Fitting a nanobody to the ribonuclease VapC

The nanobody in this run covered a largely nonpolar patch on VapC, a ribonuclease from an unclassified Microbacterium, where two helical stretches run out into loops. All structures and binding effects here were computed, not measured, and could be mistaken.

The target sequence: MIVIDVNVLVAAFRQDHPHHEIAHTWLGQALGGFDDVVIPDAVWTGFLRIVTLRGAFAVPSTLDEASDFIRVVVAAPAYLTAAPFTESATRLVALCQESDSTGNLVPDAYIASVALGYDCPVATFDRDFRRFDGVRVVTPST

The starting nanobody: QVQLVETGGGLVQPGGSLRLSCTASGFDYETLPYTWYRQAPGKQRELVAVIFDEFGMTNYTDSVRGRFTISRDNTKNMVYLQMNSLKPEDTAVYYCNVKRDFSWGQGTQVTVSS

Structure prediction before any mutation:
Amino acid sequence: MIVIDVNVLVAAFRQDHPHHEIAHTWLGQALGGFDDVVIPDAVWTGFLRIVTLRGAFAVPSTLDEASDFIRVVVAAPAYLTAAPFTESATRLVALCQESDSTGNLVPDAYIASVALGYDCPVATFDRDFRRFDGVRVVTPST
Amino acid sequence: QVQLVETGGGLVQPGGSLRLSCTASGFDYETLPYTWYRQAPGKQRELVAVIFDEFGMTNYTDSVRGRFTISRDNTKNMVYLQMNSLKPEDTAVYYCNVKRDFSWGQGTQVTVSS
């Protein structure tokens, strides 16, 4: 079981992303594998925001392009929609306090809290995930 | 609704070969993954093989790797499982599916008997 961070989905989707080939290959292997791949709804919200945002890429993605990618990913045999955890808001705040995570770091803390709830690693290109005690990090690689 | 039809099962001797076919109807499947599962008597259904054209990947459970080949013909909307070097432990009902939680077809019986 592994939780996917937003930056892995963005890289796998955007051909002009520096990590595209690594992320696309790695994500395909994970989604076609035998271990569950967890993508919380909040991660999909972050994905949609980033890929359609003017200024994030030379040409923003359309909603149709993003929707086609989402449809393919959620059809994968390994895909698992994250279920809400009991006391998830309290656990998120506690994790933010322990890691001194505020503002733009709160979405990372949320992803870390889901990974802790499942007792599984986070797949991410962001090494700053190591700030969350007890969170294991996997960086996609060939 | 989407329907999955498995065909090509039968009785074969150990070391023999079979080719299973999966037809999906009801909407466009070109980008979706296809999976083969099998269920032996008294056992849980297990994943056998995956084809996921969007990512250019195939995968197999270890017990069939090198013996089974999954393939796809988009012009016929068909997915195949070529099963070579069949063993008695391959005896099962074989199912195809396009999504982990999707409805199951009737499957096709494969019997490998000495």
């Amino acid at each position: 079981m592994i939780v996917i961070d937003v930056n892995v989905l963005v890289a796998a989707f955007r051909q002009d992303h520096p990590h595209h080939e690594i992320a696309h290959t790695w994500l395909g292997q994970a989604l076609g594998g035998f271990d569950d791949v967890v993508i919380p709804d909040a991660v999909w919200t972050g994905f949609l925001r980033i890929v359609t945002l003017r200024g994030a890429f030379a040409v923003p993605s359309t909603l149709d392009e993003a929707s086609d990618f989402i449809r393919v990913v959620v059809a994968a045999p390994a895909y698992l929609t994250a279920a809400p955890f009991t006391e998830s808001a309290t656990r998120l705040v506690a994790l933010c306090q322990e890691s001194d995570s505020t503002g733009n770091l709160v979405p990372d803390a949320y992803i870390a809290s889901v990974a802790l709830g499942y007792d599984c690693p986070v797949a991410t290109f962001d090494r700053d995930f190591r700030r969350f005690d007890g969170v294991r990090v996997v960086t996609p690689s060939t | 609704q989407v329907q999955l039809v498995e065909t090509g099962g039968g009785l074969v001797q150990p070391g023999g070969s079979l080719r299973l076919s999966c037809t999906a109807s009801g909407f466009d499947y070109e980008t979706l993954p296809y999976t083969w599962y099998r269920q032996a008597p008294g056992k849980q259904r297990e994943l056998v093989a995956v084809i996921f054209d969007e990512f250019g990947m195939t995968n197999y459970t270890d017990s069939v790797r090198g013996r089974f080949t999954i393939s796809r013909d988009n012009t016929k909307n068909m997915v195949y499982l070529q099963m070579n070097s069949l063993k008695p432990e391959d005896t099962a009902v074989y199912y195809c599916n396009v999504k982990r939680d999707f409805s199951w077809g009737q499957g096709t019986q494969v019997t490998v008997s000495s």

Residues are numbered sequentially along each chain, not by an antibody scheme. On the target, one helix supplied His24, Leu27, Gly28, Leu31 and Gly32, followed by Phe34 in a loop. The other supplied Arg71, Val72 and Ala75, followed by Ala76 and Pro77. The nanobody met this surface with all three CDR loops and some framework. Each round altered the current lead, the best design so far, beginning with the starting sequence.

The predicted effect of F52G on binding, judged against the starting design, was a reduction. The binder's Phe52, in CDR2, had rested against the target's Val72 and Ala76, and the variant could not be placed reliably. Glycine has no side chain, so it probably left a gap and loosened the loop.

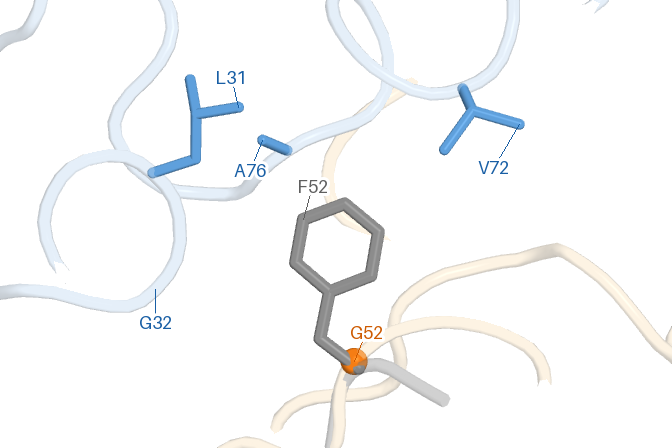
F52G laid onto the earlier pose near target Leu31, Gly32, Val72 and Ala76, with the old side chain gray, the new one orange and target residues blue. These views use one predicted model apiece and draw its polar contacts as dashes; the discussion ignores those that don't recur across predictions.

P33A was worth a look because it impaired predicted binding. Pro33, in CDR1, had lain against the target's Ala75 and Pro77, and with alanine the binding position became uncertain. In this sequence, the proline ring may have supplied useful contact or stiffness.

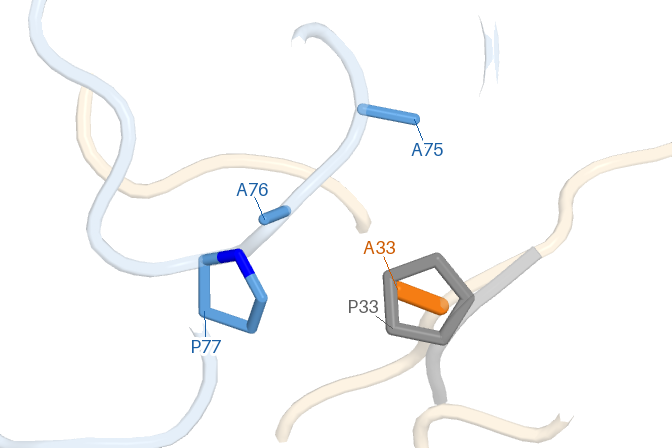
P33A beside target Ala75, Ala76 and Pro77.

Seemingly, the T31L+P33T+R100N variant had lower predicted affinity than the current lead. Besides replacing that proline, it removed the groups behind Thr31's hydrogen bond to target Arg71 and, in CDR3, Arg100's salt bridge to target Asp36. No dependable pose emerged, and the losses could not be separated.

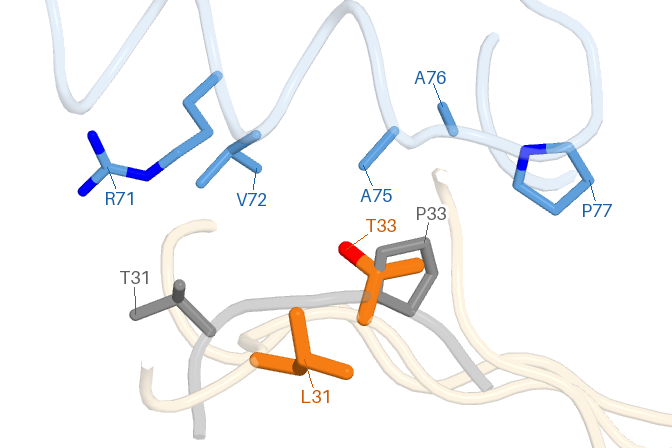
P33T and T31L near target Arg71, Val72, Ala75 and Pro77.

For T35L+E54I+F55N, the computed effect was a reduction in binding, again with an unsettled pose. The binder's Thr35 had touched target Pro77, Glu54 had touched Val72, and Phe55 had covered His24, Leu27, Gly28 and Leu31. Small, polar asparagine seemed a poor substitute for that ring, though the other changes may have contributed.

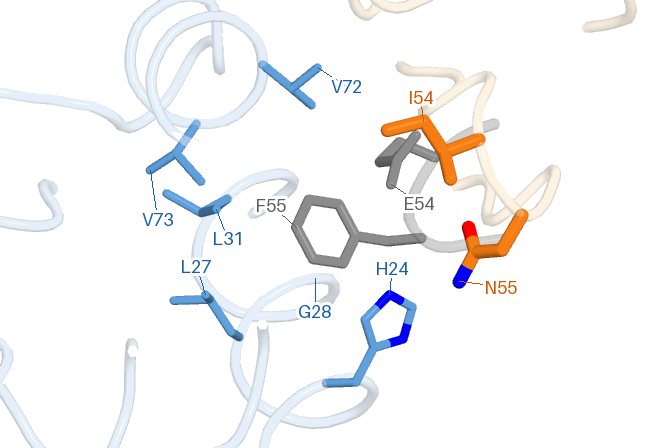
F55N and E54I laid onto the earlier pose near target His24, Leu27, Leu31 and Val72.

L32N+F55V+V98P also weakened predicted binding and left the placement unclear. The binder's Leu32 had only grazed target Arg71 and Ala75, and Val98 had grazed Ala75, so Phe55 had the most contact to lose. A proline at 98 could also have disturbed the base of CDR3.

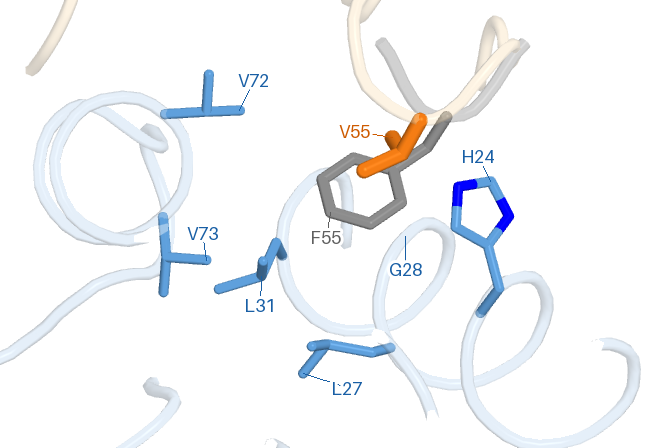
F55V near target His24, Leu27, Gly28 and Leu31.

With F55V alone, modelled affinity was lower than the current lead's, and there was still no trustworthy pose. Valine is hydrophobic but short and branched, and probably could not span the helix face from His24 to Leu31 as the flat ring had.

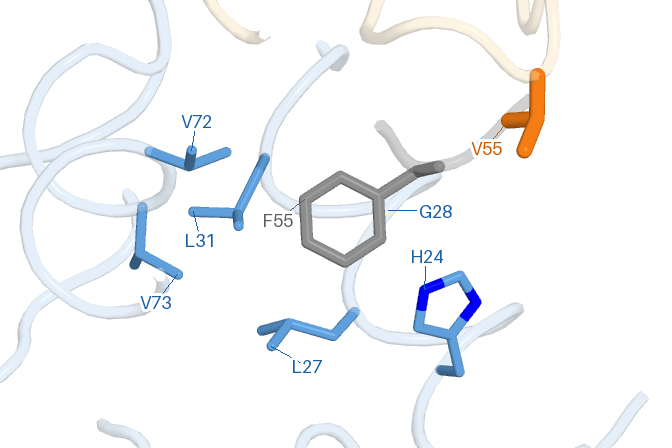
F55V laid onto the earlier pose near target His24, Leu27, Gly28 and Leu31.

The effect of N59D was a drop in predicted binding. Asn59, in CDR2, had hydrogen-bonded to the backbone of target Gly32, while the variant found no clear position. Aspartate has much the same shape but cannot donate a hydrogen bond, and its charge would likely be unwelcome near the carbonyl oxygens at a helix end.

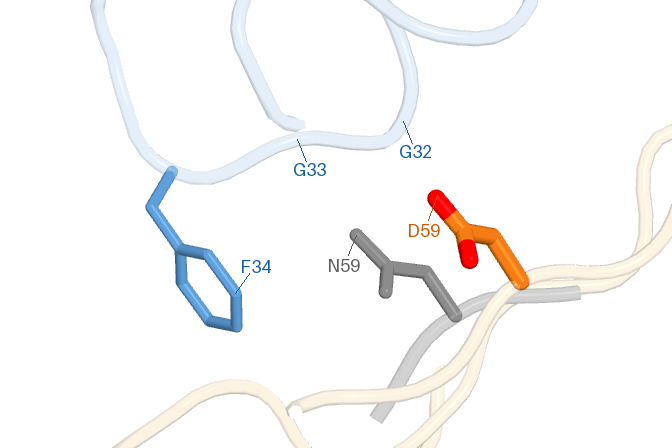
N59D beside target Gly32, Gly33 and Phe34.

T31I deserved a look because it improved predicted binding. Threonine's hydrogen bond to target Arg71 gave way to isoleucine lying against Asp68 and Val72, and the binder's Val50 gained contact with target Gly32. Nonpolar contact here appeared to be worth more than the hydrogen bond. This variant became the current lead.

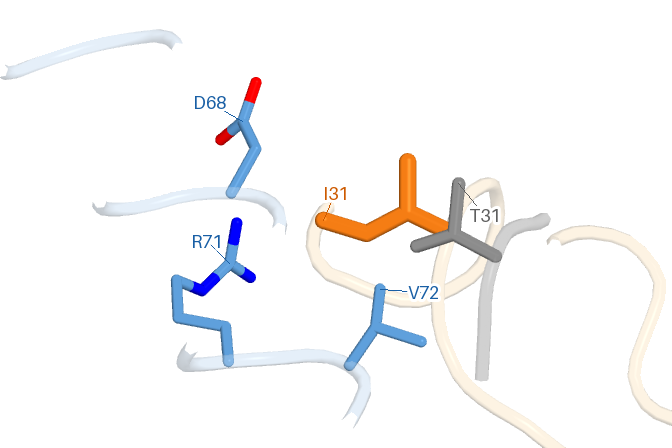
T31I near target Asp68, Arg71 and Val72.

The T35V+F52Y+V98L variant's predicted affinity was far lower, and its pose was unresolved. Thr35 had touched target Pro77, while Val98 had no consistent contact. Phe52 had been sitting among target Leu31, Val72 and Ala76, where a tyrosine hydroxyl might lack room or a partner, but this round did not isolate it.

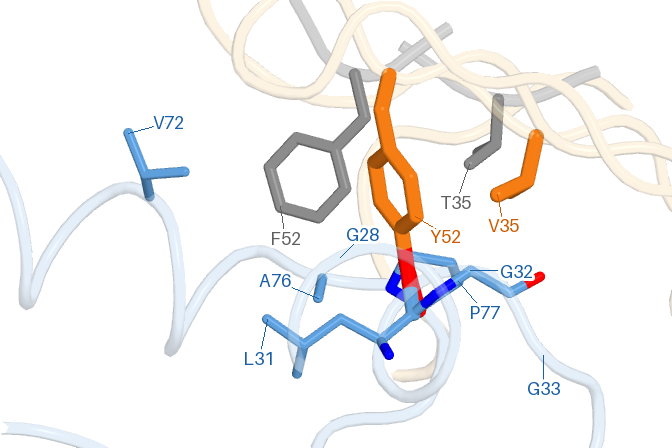
F52Y and T35V near target Leu31, Val72, Ala76 and Pro77.

The computed effect of I31S+L32V+E54A was roughly neutral. Ser31 only skimmed target Arg71 and Val72, and Val50 lost Gly32, but Val32 settled against Ala75 and Pro33 regained Pro77. Ala54 lost the contact with Val72 while keeping a backbone hydrogen bond to target His24, which needs no particular side chain. Gains and losses may have cancelled, and the current lead stayed.

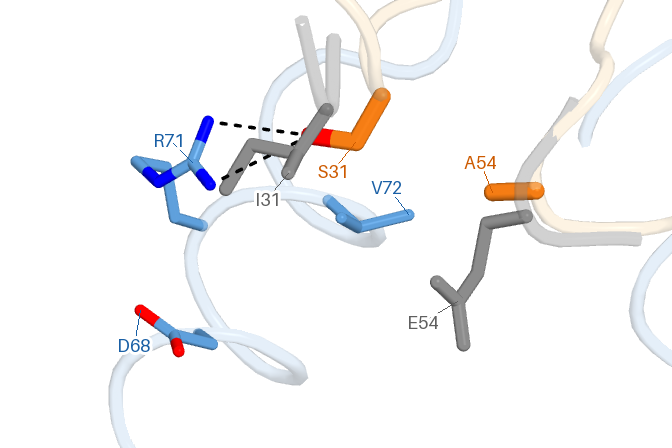
I31S and E54A near target Asp68, Arg71 and Val72.

P33L+T35D+V50D badly impaired predicted binding, leaving no credible pose. The binder's Pro33 had touched target Ala75, Thr35 had touched Pro77, and Val50 had touched Gly32 and Pro77. Burying aspartates against such nonpolar surface would be costly, and leucine may have crowded Ala75.

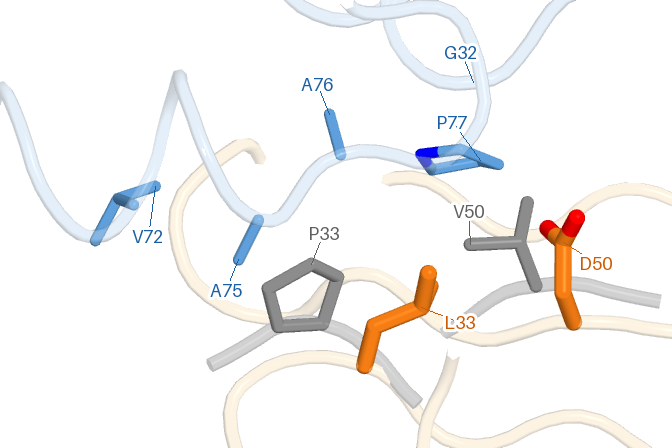
P33L and V50D near target Gly32, Ala75 and Pro77.

Affinity for T35L+F52Y+F55S was also computed to be far lower, with no settled placement. It put more bulk beside target Pro77, added a hydroxyl near Leu31 and Ala76, and took the ring off the His24 helix. Given the result with valine, losing Phe55 was a plausible contributor.

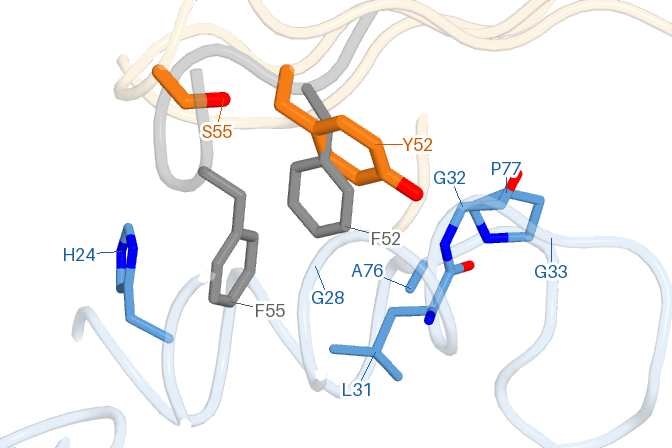
F52Y and F55S laid onto the earlier pose near target His24, Gly28, Leu31 and Ala76.

The predicted effect of L32Y+F52L+M57V, judged against the current lead, was an improvement. Tyr32 lay against target Arg71 and Ala75, which leucine had only brushed. Leu52 kept target Leu31 but gave up Val72 and Ala76, Val57 touched Gly28 where methionine had touched Gly32, and Phe55 extended to Val72. The smaller CDR2 side chains may have let the loop seat better, though no single change could be credited. All three were carried forward.

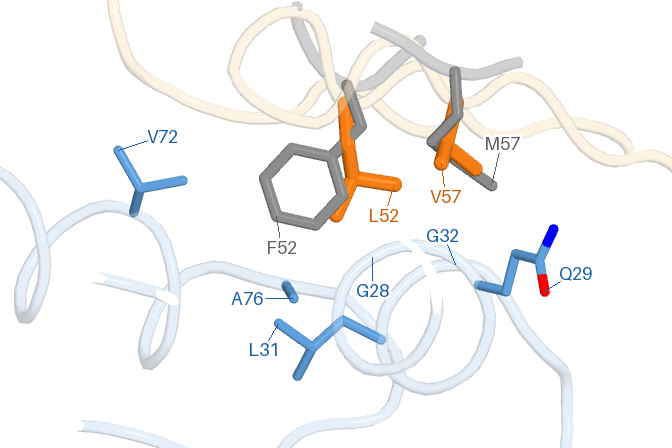
F52L and M57V near target Gly28, Leu31, Gly32 and Val72.

F55V merited another look in this new setting, where it sharply impaired predicted binding and left the pose in doubt. Phe55 now bridged both target helices, reaching Val72 as well as the face from His24 to Leu31. Valine was presumably too short to do so.

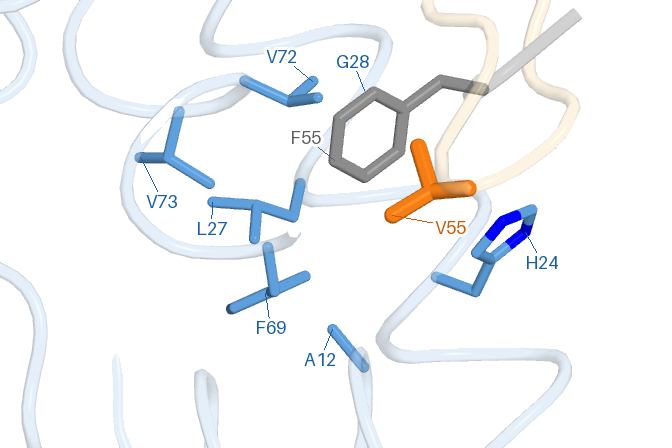
F55V near target His24, Leu27, Gly28 and Val72.

Seemingly, Y32L+E54A+K99N had higher predicted affinity than the current lead. The restored Leu32 kept target Arg71 but lost Ala75, and Ala54 kept both the Val72 contact and its backbone hydrogen bond to His24. In CDR3, Asn99 still touched target Ala75 but lacked lysine's hydrogen bond to the Tyr79 backbone. The contacts did not explain the gain, although shedding two flexible, charged side chains may have helped. This became the current lead.

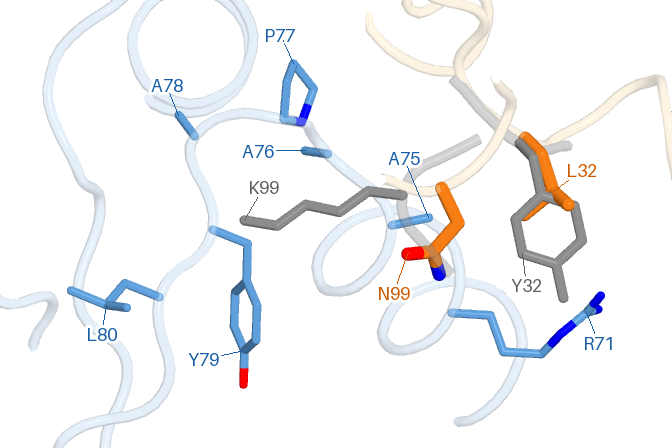
K99N and Y32L near target Arg71, Ala75 and Tyr79.

The effect of P33A on this design was a large improvement in predicted binding. Alanine touched target Ala75 just as proline had, and the differences lay elsewhere. The binder's Leu32 gained Ala75, Thr35 gained Pro77, and Arg100 gained a hydrogen bond to the Val74 backbone. Meanwhile Ile31 left Asp68 and Val72, and Ala54 lost its bond to His24. The same change had hurt the starting design, so the smaller residue probably allowed a shift that paid off only with the remodelled loops. It was carried forward.

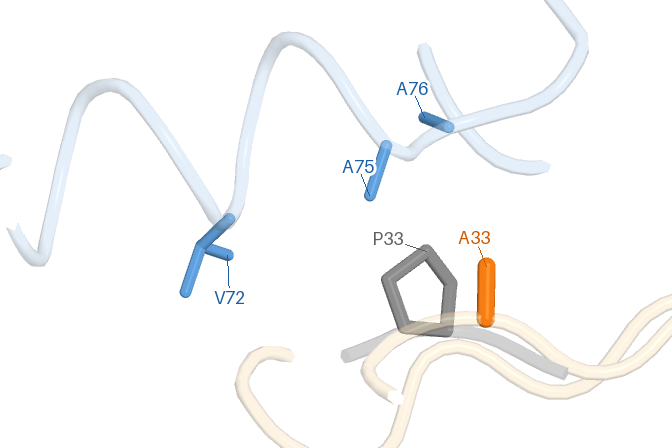
P33A beside target Val72, Ala75 and Ala76.

L52V+N99Q+R100S was notable for greatly impairing predicted binding. Arg100 had hydrogen-bonded to the backbones of target Val74 and Ala76 while lying along Ala75, Ala76, Pro77 and Tyr79, whereas serine just grazed Ala75. Val52 only skimmed Leu31, Gly32 and Ala76, where leucine had fitted closely, and Gln99 kept Ala75. The binder's Leu47 and Val50 also lost contacts, though Phe55 picked up target Val73. The shortening at 52 and 100 was the likely cause.

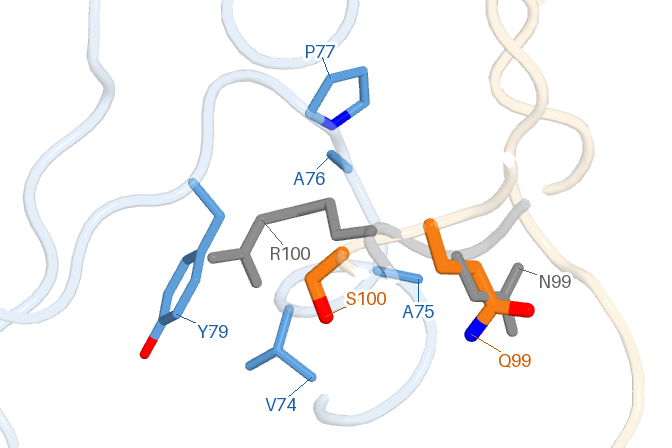
R100S and N99Q near target Val74, Ala75, Pro77 and Tyr79.

The T35I+A54S+F55L variant's modelled affinity was far below the current lead's. Ile35 kept target Pro77 and Ser54 kept Val72, but Leu55 lost Leu27 and Leu31 while holding His24, Gly28 and Val72. The binder's Leu32 lost Ala75 and Leu52 lost Gly32, although Arg100 gained a hydrogen bond to the Tyr79 backbone. Leucine's smaller footprint fitted the earlier results at 55, but was not tested alone.

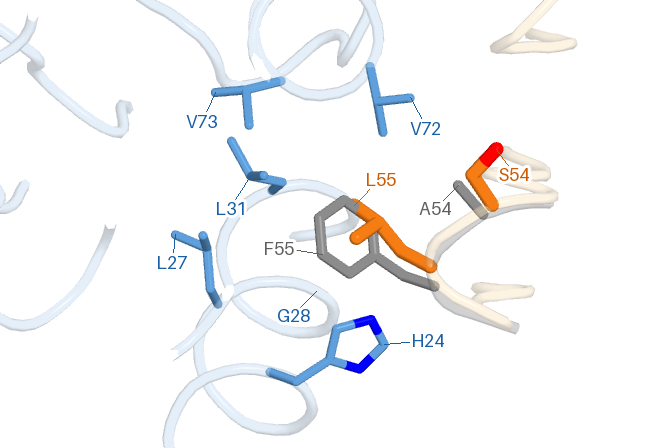
F55L and A54S near target His24, Leu27, Leu31 and Val72.

The best design overall carried T31I+P33A+F52L+E54A+M57V+K99N, with position 32 back at leucine. It had a confidently modelled interface and was predicted to bind far better than the start.

Its sequence: QVQLVETGGGLVQPGGSLRLSCTASGFDYEILAYTWYRQAPGKQRELVAVILDAFGVTNYTDSVRGRFTISRDNTKNMVYLQMNSLKPEDTAVYYCNVNRDFSWGQGTQVTVSS

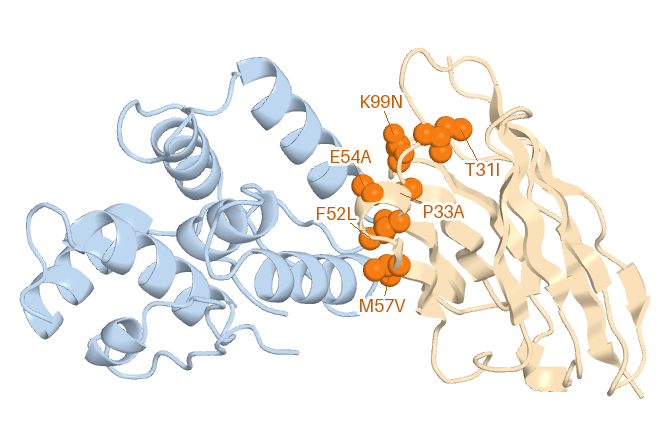
The whole final complex, with the target pale blue, the binder pale orange and side chains that differ from the start as orange spheres.

For this target, the predictions favored a broad aromatic ring at binder position 55, spanning the His24 to Leu31 helix face and reaching Val72. Every variant that replaced it fared worse. They also favored a hydrogen-bond donor at 59, asparagine rather than aspartate, for the target's Gly32 backbone. A long arginine at 100 suited the stretch from Val74 to Tyr79, though it was never changed alone.

Around these, the models preferred modest nonpolar side chains: leucine at 52 against target Leu31 and Ala76, valine at 57 over Gly28, alanine at 54 by Val72, and leucine at 32 by Arg71 and Ala75. Those choices, like Asn99, came from combined changes and are less certain. The binder's Thr35, Leu47 and Val50 covered target Pro77, with Leu47 and Thr61 against Phe34.

The predictions argued against shrinking 55, emptying 52 or placing acidic residues beside Gly32 and Pro77, and no combination that replaced Thr35 or put tyrosine at 52 came out ahead. In CDR1, the preference depended on context: Ile31 helped early but later left its contacts, and Ala33 was favored only after the surrounding loops had changed.